Design review of an antibody Fv against an ester cyclase

The starting design was an antibody Fv that sat across helix, strand and loop residues of its target, an ester cyclase from the Terrabacteria group, using both its heavy chain (HC) and light chain (LC). All structures and effects on binding here are a model's predictions, presumably reasonable but not measured.

Target sequence: MATDYAAIFQRAIDEAFSRGDLKAVDTYFMPNFIEHEPGPGQGKGREGVKIIITAIRTAFPDLRVTVRDSGVSGDKLWARVEFSGTNTGEMMGKPPTGKRATFEALDCVRFEGDKLAEHWGAIDMFGLLIQLGHIPAPAPPVPIQ

Starting design: VH: EVQLVESGGGLVQPGGSLRLSCAASGFTFDINLMHWVRQAPGKGLEWVGWINPYNGATDYADSVKGRFTISADTSKNTAYLQMNSLRAEDTAVYYCARQGMILDYWGQGTLVTVSS VL: DIQMTQSPSSLSASVGDRVTITCRASQDISDDLAWYQQKPGKAPKLLIYSASTLESGVPSRFSGSGSGTDFTLTISSLQPEDFATYYCQQYDSPRLTFGQGTKVEIK

The two are predicted to dock like this:
């Protein structure tokens, strides 16, 4: 039974991302972890996960990550995940804005036993950049008349 | 283990200055927001300000803005609170705290007394 | 800034009593609320975050509830070590604010 994938995922996210305790990556992730959506300079394996957490927390040192919903199919967990924090550091070459942002990702994680082995995902980067004021909100696709 | 140790408290005259230090260990210092929180004798907790140790960005409570400056030295894993133009109402125990989930680790506090 | 109002400011209770402390925010803060316990001469200790999630190592007799503007800390069966001052604190804004505190005293 894949009873606690959601519980394991929630603990891994809390410890590694929300608390910034990078040693939790060694606890919850396979050494040869596979990332299909690598961030800039992420590199391979679970060491790459530490690089991405560091980058996100550089931009949002008050980062909070919350699993809002999830489902299990076979050896995979599918989750809707919410990120929030205040942009007080550099993000992807852009200067800090001082603005608070809340944005979501959809994640799929394959487990091997009780460890995270492989990840696919999509993050609402467009919504984030709008909230930070880096790009304007898009016009509606048809005239509002 | 996460540790935060404040130092630099003492007795100072009104209008004087004092610099507090918060030495941190056991976590990655520059990816956690650092806060100063104070507590006047017999009173509640009052947020003073925060610093992003990576880039030095700060924000302050209105009661201290313009008089207090938070800084950090990531090579020493240390945050600082420079207090200028001190007033009697600044008398308090000053705590530093790291922001993980929220303020999950606090130092022991250091007492600042502003008295003539 | 977001104002946090605790009630009561103090209460007297006996070991074994159920204790309830409330906290009201001046605007909707979703579930971005923490509770702290502070004993005399000590730093505050985080008890609850996200309104209802217990910090690791906190006894299960502590519970939190609420969302939006109204929040409650409950101690189901008060123990001798629970006589302390309790603070709520919002973090919906990075400009943190605390309630004024609730002192729980022995009757």
């Amino acid at each position: 039974m894949a009873t606690d994938y959601a519980a394991i995922f929630q603990r891994a996210i809390d410890e590694a991302f929300s608390r910034g305790d990078l040693k939790a990556v060694d606890t919850y992730f396979m050494p040869n972890f596979i990332e299909h959506e690598p961030g800039p300079g992420q590199g391979k394996g679970r060491e790459g996960v530490k690089i991405i957490i560091t980058a996100i927390r550089t931009a949002f040192p008050d980062l909070r990550v919350t699993v809002r919903d999830s489902g299990v199919s076979g050896d995979k967990l599918w989750a809707r995940v919410e990120f929030s924090g205040t942009n007080t550091g550099e993000m992807m070459g852009k200067p800090p804005t001082g603005k608070r942002a809340t944005f979501e990702a959809l994640d799929c994680v394959r487990f091997e036993g009780d460890k995270l082995a492989e990840h696919w995902g999509a993050i609402d980067m467009f919504g984030l950049l709008i909230q930070l004021g880096h790009i304007p909100a898009p016009a509606p696709p048809v005239p509002i008349q | 283990e996460v540790q935060l140790v404040e130092s630099g408290g003492g007795l100072v005259q009104p209008g004087g200055s004092l610099r507090l230090s918060c030495a941190a260990s056991g976590f990655t210092f520059d990816i956690n927001l650092m806060h100063w929180v104070r507590q006047a004798p017999g009173k509640g907790l009052e947020w003073v300000g925060w610093i992003n140790p990576y880039n030095g960005a700060t924000d302050y409570a209105d009661s201290v803005k313009g008089r207090f400056t938070i800084s950090a030295d990531t090579s020493k894993n240390t945050a600082y609170l420079q207090m200028n133009s001190l007033r009697a109402e600044d008398t308090a125990v000053y705590y530093c705290a790291r922001q993980g989930m929220i303020l999950d680790y606090w130092g022991q506090g250091t007492l600042v007394t502003v008295s003539s | 800034d977001i104002q946090m109002t605790q009630s009561p400011s103090s209460l007297s209770a006996s070991v074994g009593d159920r204790v309830t402390i409330t906290c009201r925010a001046s605007q909707d803060i979703s579930d971005d609320l923490a509770w702290y316990q502070q004993k005399p001469g000590k730093a505050p200790k985080l008890l609850i975050y996200s309104a209802s999630t217990l910090e690791s190592g906190v006894p299960s007799r502590f519970s939190g509830s609420g969302s939006g503007t109204d929040f409650t800390l409950t101690i189901s069966s008060l123990q001798p070590e629970d006589f302390a001052t309790y603070y709520c604190q919002q973090y919906d804004s990075p400009r943190l604010t605390f309630g004024q505190g609730t002192k729980v005293e022995i009757k």

Numbering is sequential along each chain. Target R19 formed salt bridges with HC D104 and LC E55 and a hydrogen bond with LC Y49, while target R64 paired with LC D31 and D32. CDR-H1 lay against target T54, R57 and P61, CDR-H2 gathered around target T88, and CDR-L3 reached target T86 and R100. Each variant was compared with its parent, the best design at that point.

1. Taken on its own, G to Y at HC position 100 appeared to disfavor binding. This CDR-H3 glycine had only grazed target S18, R19 and L63. The variant could not be placed reliably, so crowding by the large ring is only an inference.

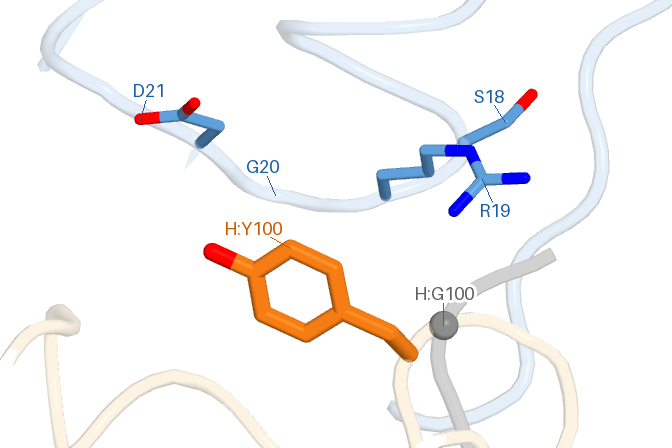
G to Y at HC position 100 is shown near target S18, R19 and D21, with the old side chain gray, the new one orange and target residues blue. Here and below, any dashes link polar atoms that lie close in one sampled model; the text follows the consensus of the predictions, so the two can differ.

2. The variant with I to Y at HC position 31 was compared with the parent, and its predicted binding was judged worse. In CDR-H1, the isoleucine had rested against target T54 and R57, its backbone hydrogen-bonded to the arginine. No dependable pose emerged for tyrosine, which may have been too bulky for that fit.

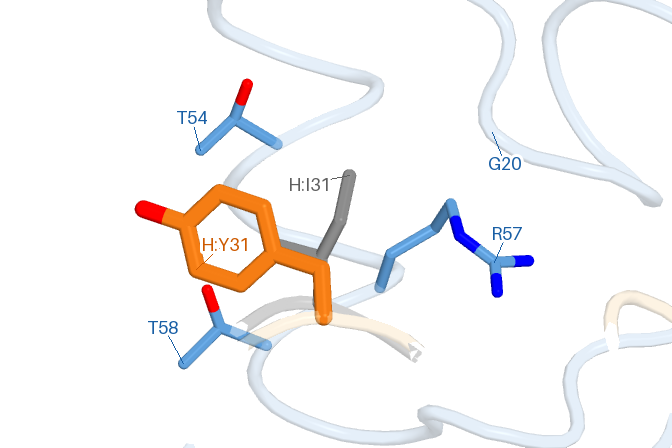
I to Y at HC position 31 is shown with target T54, R57 and T58.

3. With Q to N at HC position 99, recognition of the target was predicted to deteriorate. The CDR-H3 glutamine had lain against target D62. Asparagine keeps the amide but is one carbon shorter and perhaps lacked the reach, although its placement was uncertain.

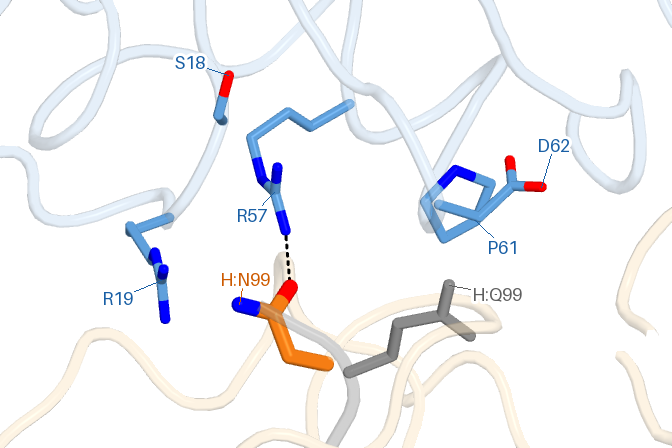
Q to N at HC position 99 is shown with target R57, P61 and D62.

4. By itself, Y to E at LC position 49 appeared to weaken predicted binding. This framework tyrosine had hydrogen-bonded to target R19. Glutamate could in principle pair with arginine, but the model settled on no clear complex. Another acid may have been unhelpful where LC E55 and HC D104 already met that charge.

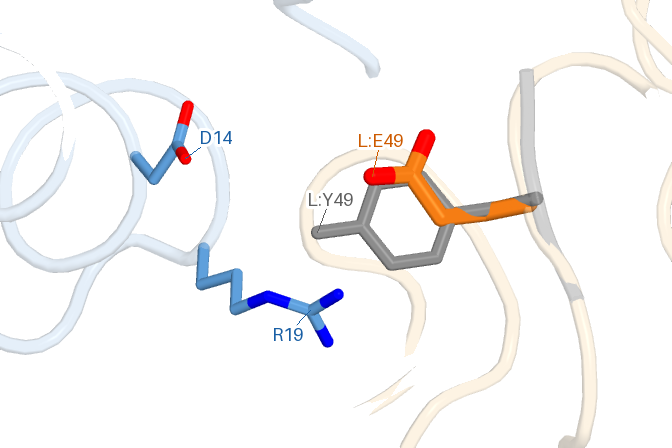
Y to E at LC position 49 is shown with target D14 and R19.

5. Set against the parent, P to G at LC position 94 was judged worse for modelled binding. The CDR-L3 proline had pressed against target T86. Glycine removes that surface and loosens the backbone, and either could explain why the variant found no convincing position.

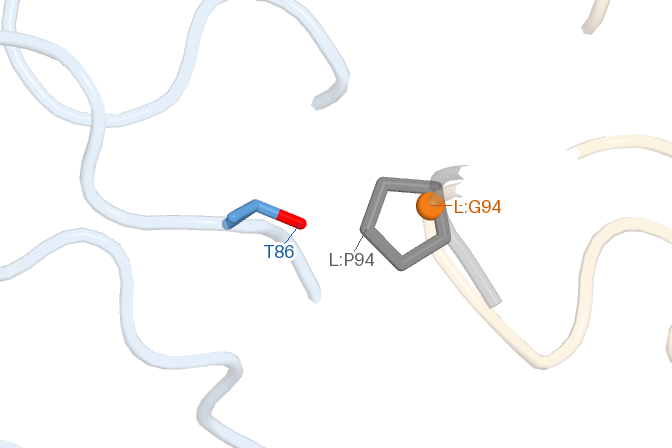
P to G at LC position 94 is shown beside target T86.

6. Recognition was expected to decline with G to D at HC position 100. The glycine had skimmed target S18, R19 and L63, and the aspartate's contacts could not be established. A nearby arginine was apparently not enough to make a charged side chain welcome here.

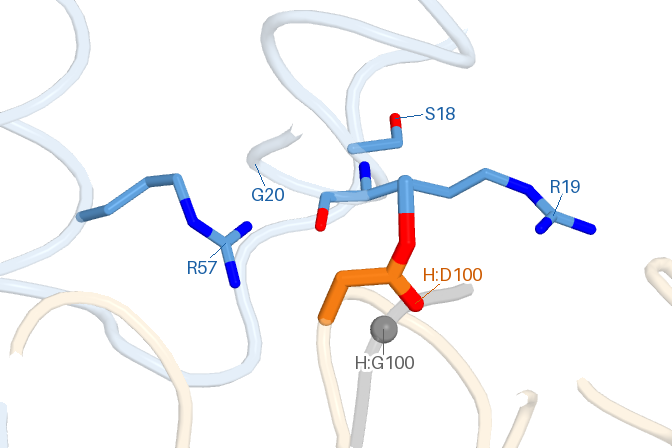
G to D at HC position 100 is shown with target S18, R19 and R57.

7. In isolation, Y to V at LC position 49 appeared to disfavor binding in the model. Valine's side chain cannot replace the tyrosine's hydrogen bond to target R19, and no trustworthy pose resulted. Together with the glutamate result, this suggested that the ring's reach or its hydroxyl mattered in this parent.

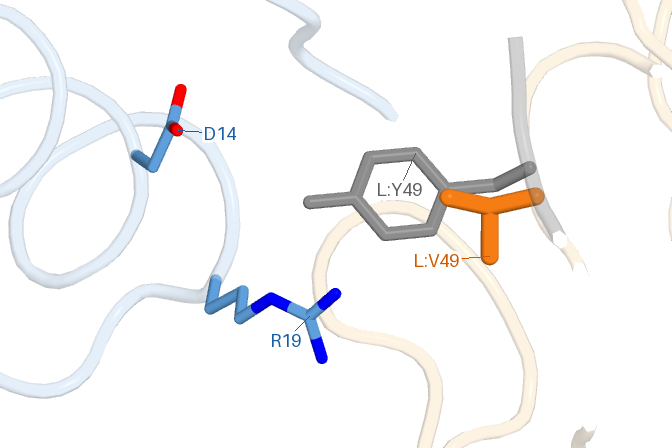
Y to V at LC position 49 is shown with target D14 and R19.

8. The variant combining I to Y at HC position 31, N to L at HC position 32 and N to Y at HC position 55 was judged worse than the parent in predicted binding. HC I31 had contacted target T54 and R57, HC N32 had brushed target R19, R57 and P61, and HC N55 had hydrogen-bonded to the backbone of target T88. The new arrangement was unresolved. The first mutation had already fared poorly alone, so little could be inferred about the others.

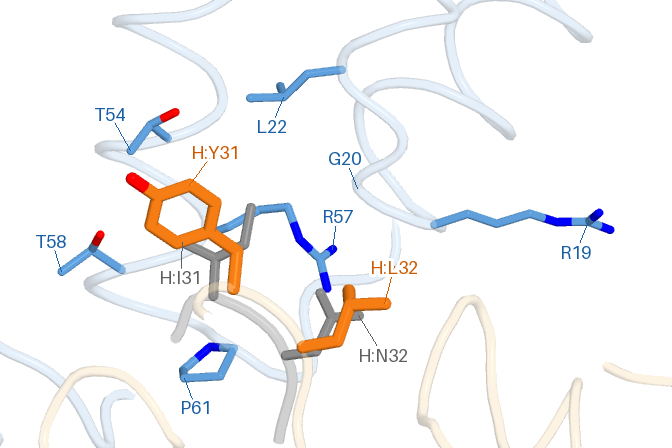
I to Y at HC position 31 and N to L at HC position 32 are shown with target T54, R57 and P61.

9. With N to V at HC position 55, R to D at HC position 98 and Y to S at LC position 49, recognition was predicted to suffer. The original residues had made polar contacts with target T88, D21 and R19, respectively. Reversing the charge opposite target D21 could have caused repulsion, but no single mutation could be blamed, and the variant's pose was unreliable.

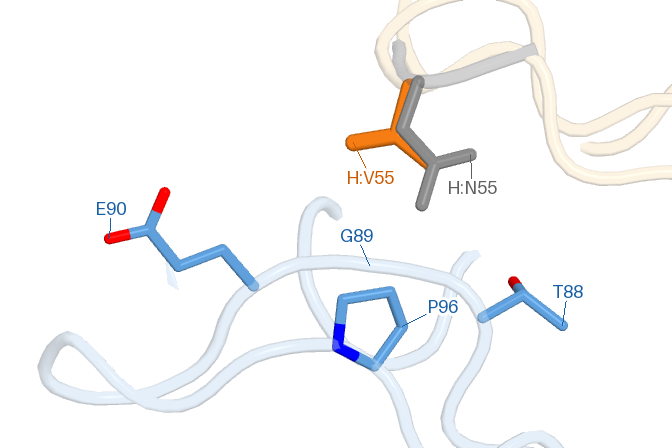
N to V at HC position 55 is shown laid onto the parent's pose, near target T88, E90 and P96.

10. Taken alone, R to I at HC position 98 appeared to reduce predicted binding. This arginine at the base of CDR-H3 had formed a salt bridge with target D21. The new contacts were uncertain, but isoleucine offers neither charge nor side-chain hydrogen bonds, which plausibly accounted for the decline.

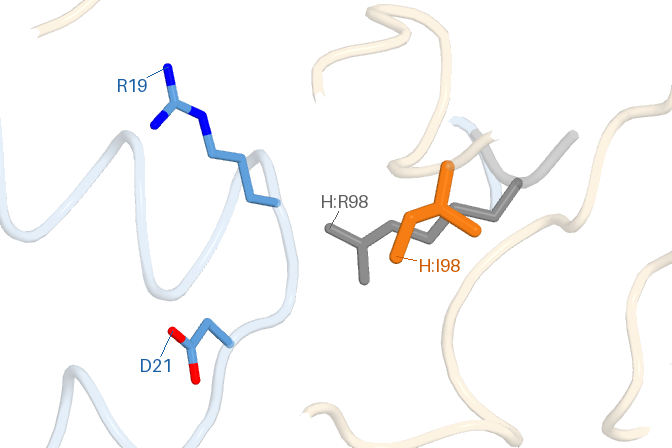
R to I at HC position 98 is shown with target R19 and D21.

11. The variant with Y to E at HC position 54, D to Y at LC position 32 and E to G at LC position 55 was weighed against the parent, and its computed binding was worse. HC Y54 had leaned on target T58, while LC D32 and E55 had paired with target R64 and R19, respectively. Removing those acids may have been costly, though no clear pose supported that reading. The starting design remained the parent.

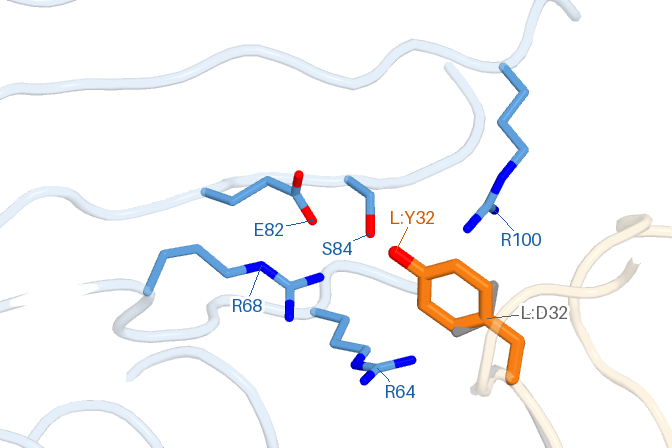
D to Y at LC position 32 is shown laid onto the parent's pose, near target R64, R68 and R100.

12. With G to A at HC position 100, recognition was predicted to improve greatly. Alanine packed against target R19, which glycine had scarcely reached. New hydrogen bonds joined HC N32 to target R57, HC R98 to the backbone of target R19, and the backbones of HC M101 and target S18. In exchange, HC M101 lost its packing with target D14 and R19, as did HC N52 with target P61. A methyl group probably filled a small space and steadied the loop where tyrosine and aspartate had not fitted. This variant became the parent.

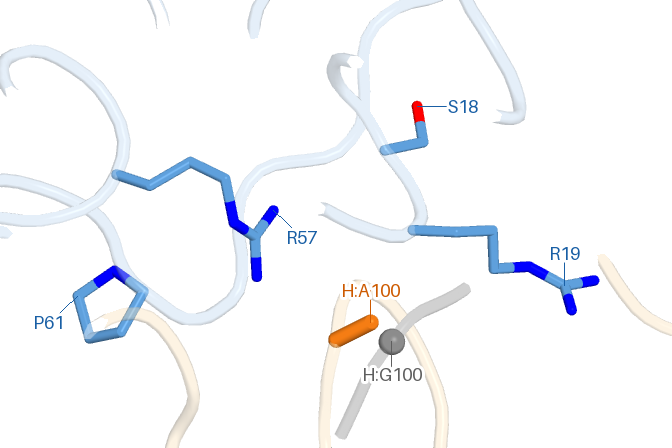
G to A at HC position 100 is shown with target S18, R19, R57 and P61.

13. On its own, D to E at LC position 32 appeared to favor binding in the model. In the current parent, this CDR-L1 aspartate formed salt bridges with target R64 and R100, and glutamate kept the same partners. The contacts therefore did not explain the gain, although the longer side chain may have eased the geometry. The mutation was carried forward.

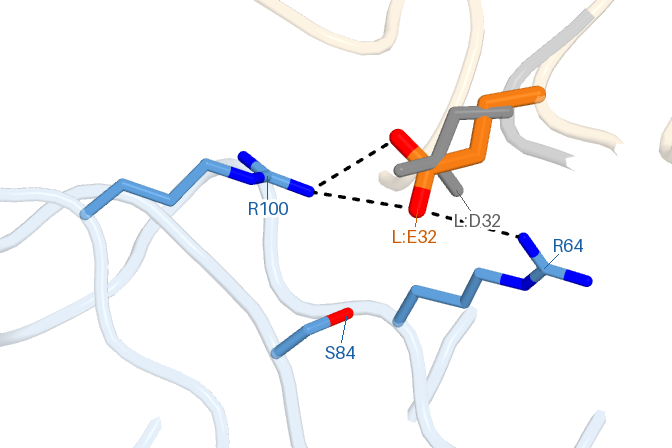
D to E at LC position 32 is shown with target R64, S84 and R100.

14. The variant with D to R at LC position 92 was compared with the parent, and its predicted binding was judged better. This CDR-L3 position kept its backbone hydrogen bond to target R100, and the new side chain lay against that arginine. Like charges were now close together, but the added packing presumably outweighed the repulsion. The mutation was retained.

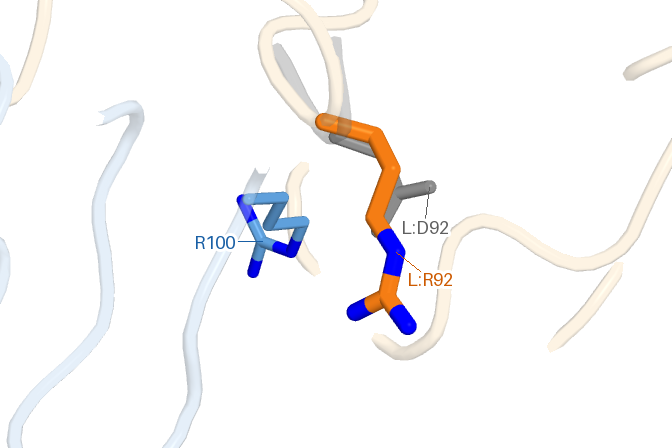
D to R at LC position 92 is shown beside target R100.

15. With Y to N at HC position 54, A to E at HC position 57 and P to L at LC position 94, recognition was expected to improve. HC N54 kept only a faint touch on target T58, where tyrosine had packed. HC E57 reached target P96, whereas alanine had merely grazed target T88. LC L94 kept the contact with target T86 and extended to target D62. Elsewhere, HC N52 lost a hydrogen bond to target T88, LC E32 its salt bridge to target R64, and LC R92 its packing against target R100. Credit could not be divided among the mutations, and all three were carried forward.

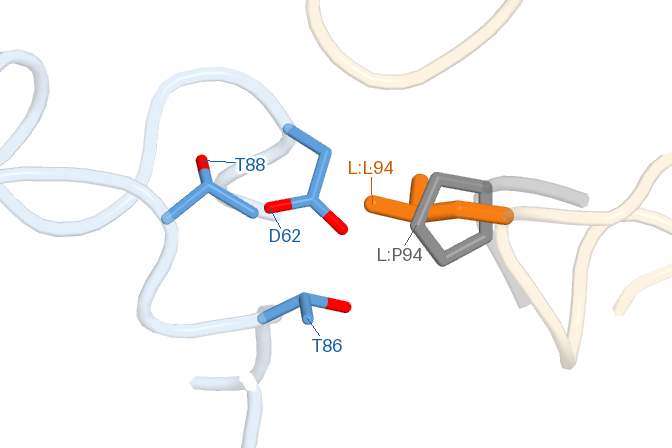
P to L at LC position 94 is shown with target D62, T86 and T88.

16. Taken by itself, I to F at HC position 102 appeared to disfavor modelled binding. The CDR-H3 isoleucine had hardly met target R19, and phenylalanine packed against it. However, HC D104 lost its salt bridge to that arginine, and HC M101 its packing with target S18. The ring seemed to displace more useful contacts than it supplied, and the parent was kept.

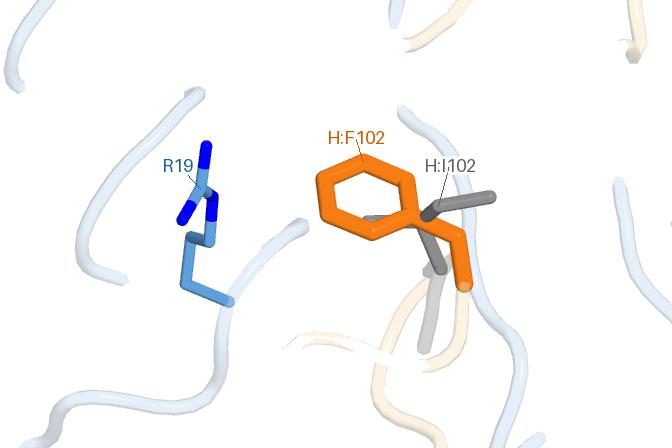
I to F at HC position 102 is shown beside target R19.

17. The variant with E to P at LC position 32, Y to F at LC position 91 and R to W at LC position 92 was judged far worse than the parent in predicted binding. LC P32 gave up the salt bridge to target R100 and rested on target R64. So did LC F91 rest on R64, where tyrosine had only brushed target R100. LC W92 kept the backbone hydrogen bond to target R100 and packed there without a like charge. New contacts also linked HC M101 to target R19, LC D31 to target R68 and LC Y49 to target D14. The lost acid or proline's constraint on CDR-L1 may have outweighed these gains, but neither was isolated. The mutations were dropped.

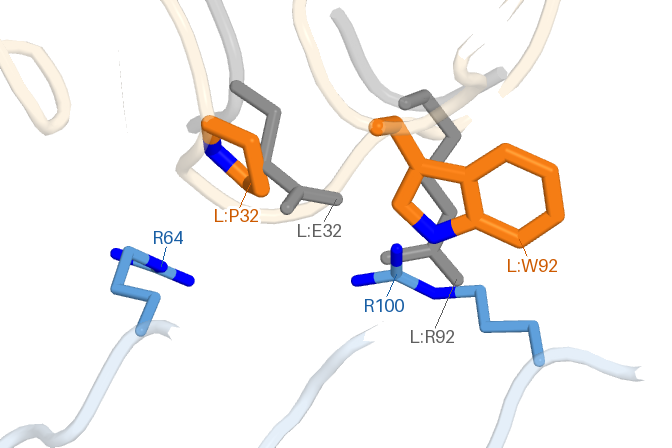
E to P at LC position 32 and R to W at LC position 92 are shown with target R64 and R100.

The best design was variant 15, carrying HC N54, E57 and A100 with LC E32, R92 and L94. Its interface was confidently modelled, and its predicted binding was far better than that of the starting design.

Final design: VH: EVQLVESGGGLVQPGGSLRLSCAASGFTFDINLMHWVRQAPGKGLEWVGWINPNNGETDYADSVKGRFTISADTSKNTAYLQMNSLRAEDTAVYYCARQAMILDYWGQGTLVTVSS VL: DIQMTQSPSSLSASVGDRVTITCRASQDISDELAWYQQKPGKAPKLLIYSASTLESGVPSRFSGSGSGTDFTLTISSLQPEDFATYYCQQYRSLRLTFGQGTKVEIK

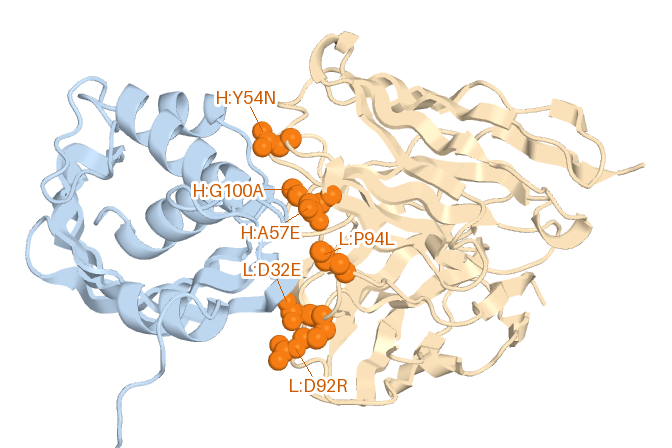
The whole final complex is shown with the target pale blue, the binder pale orange and side chains that differ from the start as orange spheres.

The predictions favored a binder that met the target's arginines with acids: HC D104 and LC E55 at target R19, LC D31 at target R64, and LC E32 at target R100. The largest isolated gain came from a small nonpolar side chain, alanine, at HC position 100, with HC R98 and M101 hydrogen-bonding to the target backbone nearby. Charge alone was an incomplete guide, since arginine was preferred to aspartate at LC position 92.

The favored interface also placed hydrophobic side chains at HC I31, L33 and W50 against target R57, P61 and T88, respectively, and at LC L94 against target D62 and T86. Asparagines supplied hydrogen bonds, from HC N32 to target R57 and from HC N52 and N55 to the backbone of target T88. HC N54, HC E57 and LC L94 were supported only as a set. The predictions argued against aromatic replacements at HC positions 31, 100 and 102, acids at HC position 100 or LC position 49, glycine at LC position 94, shortening HC Q99, and giving up HC R98 or LC Y49.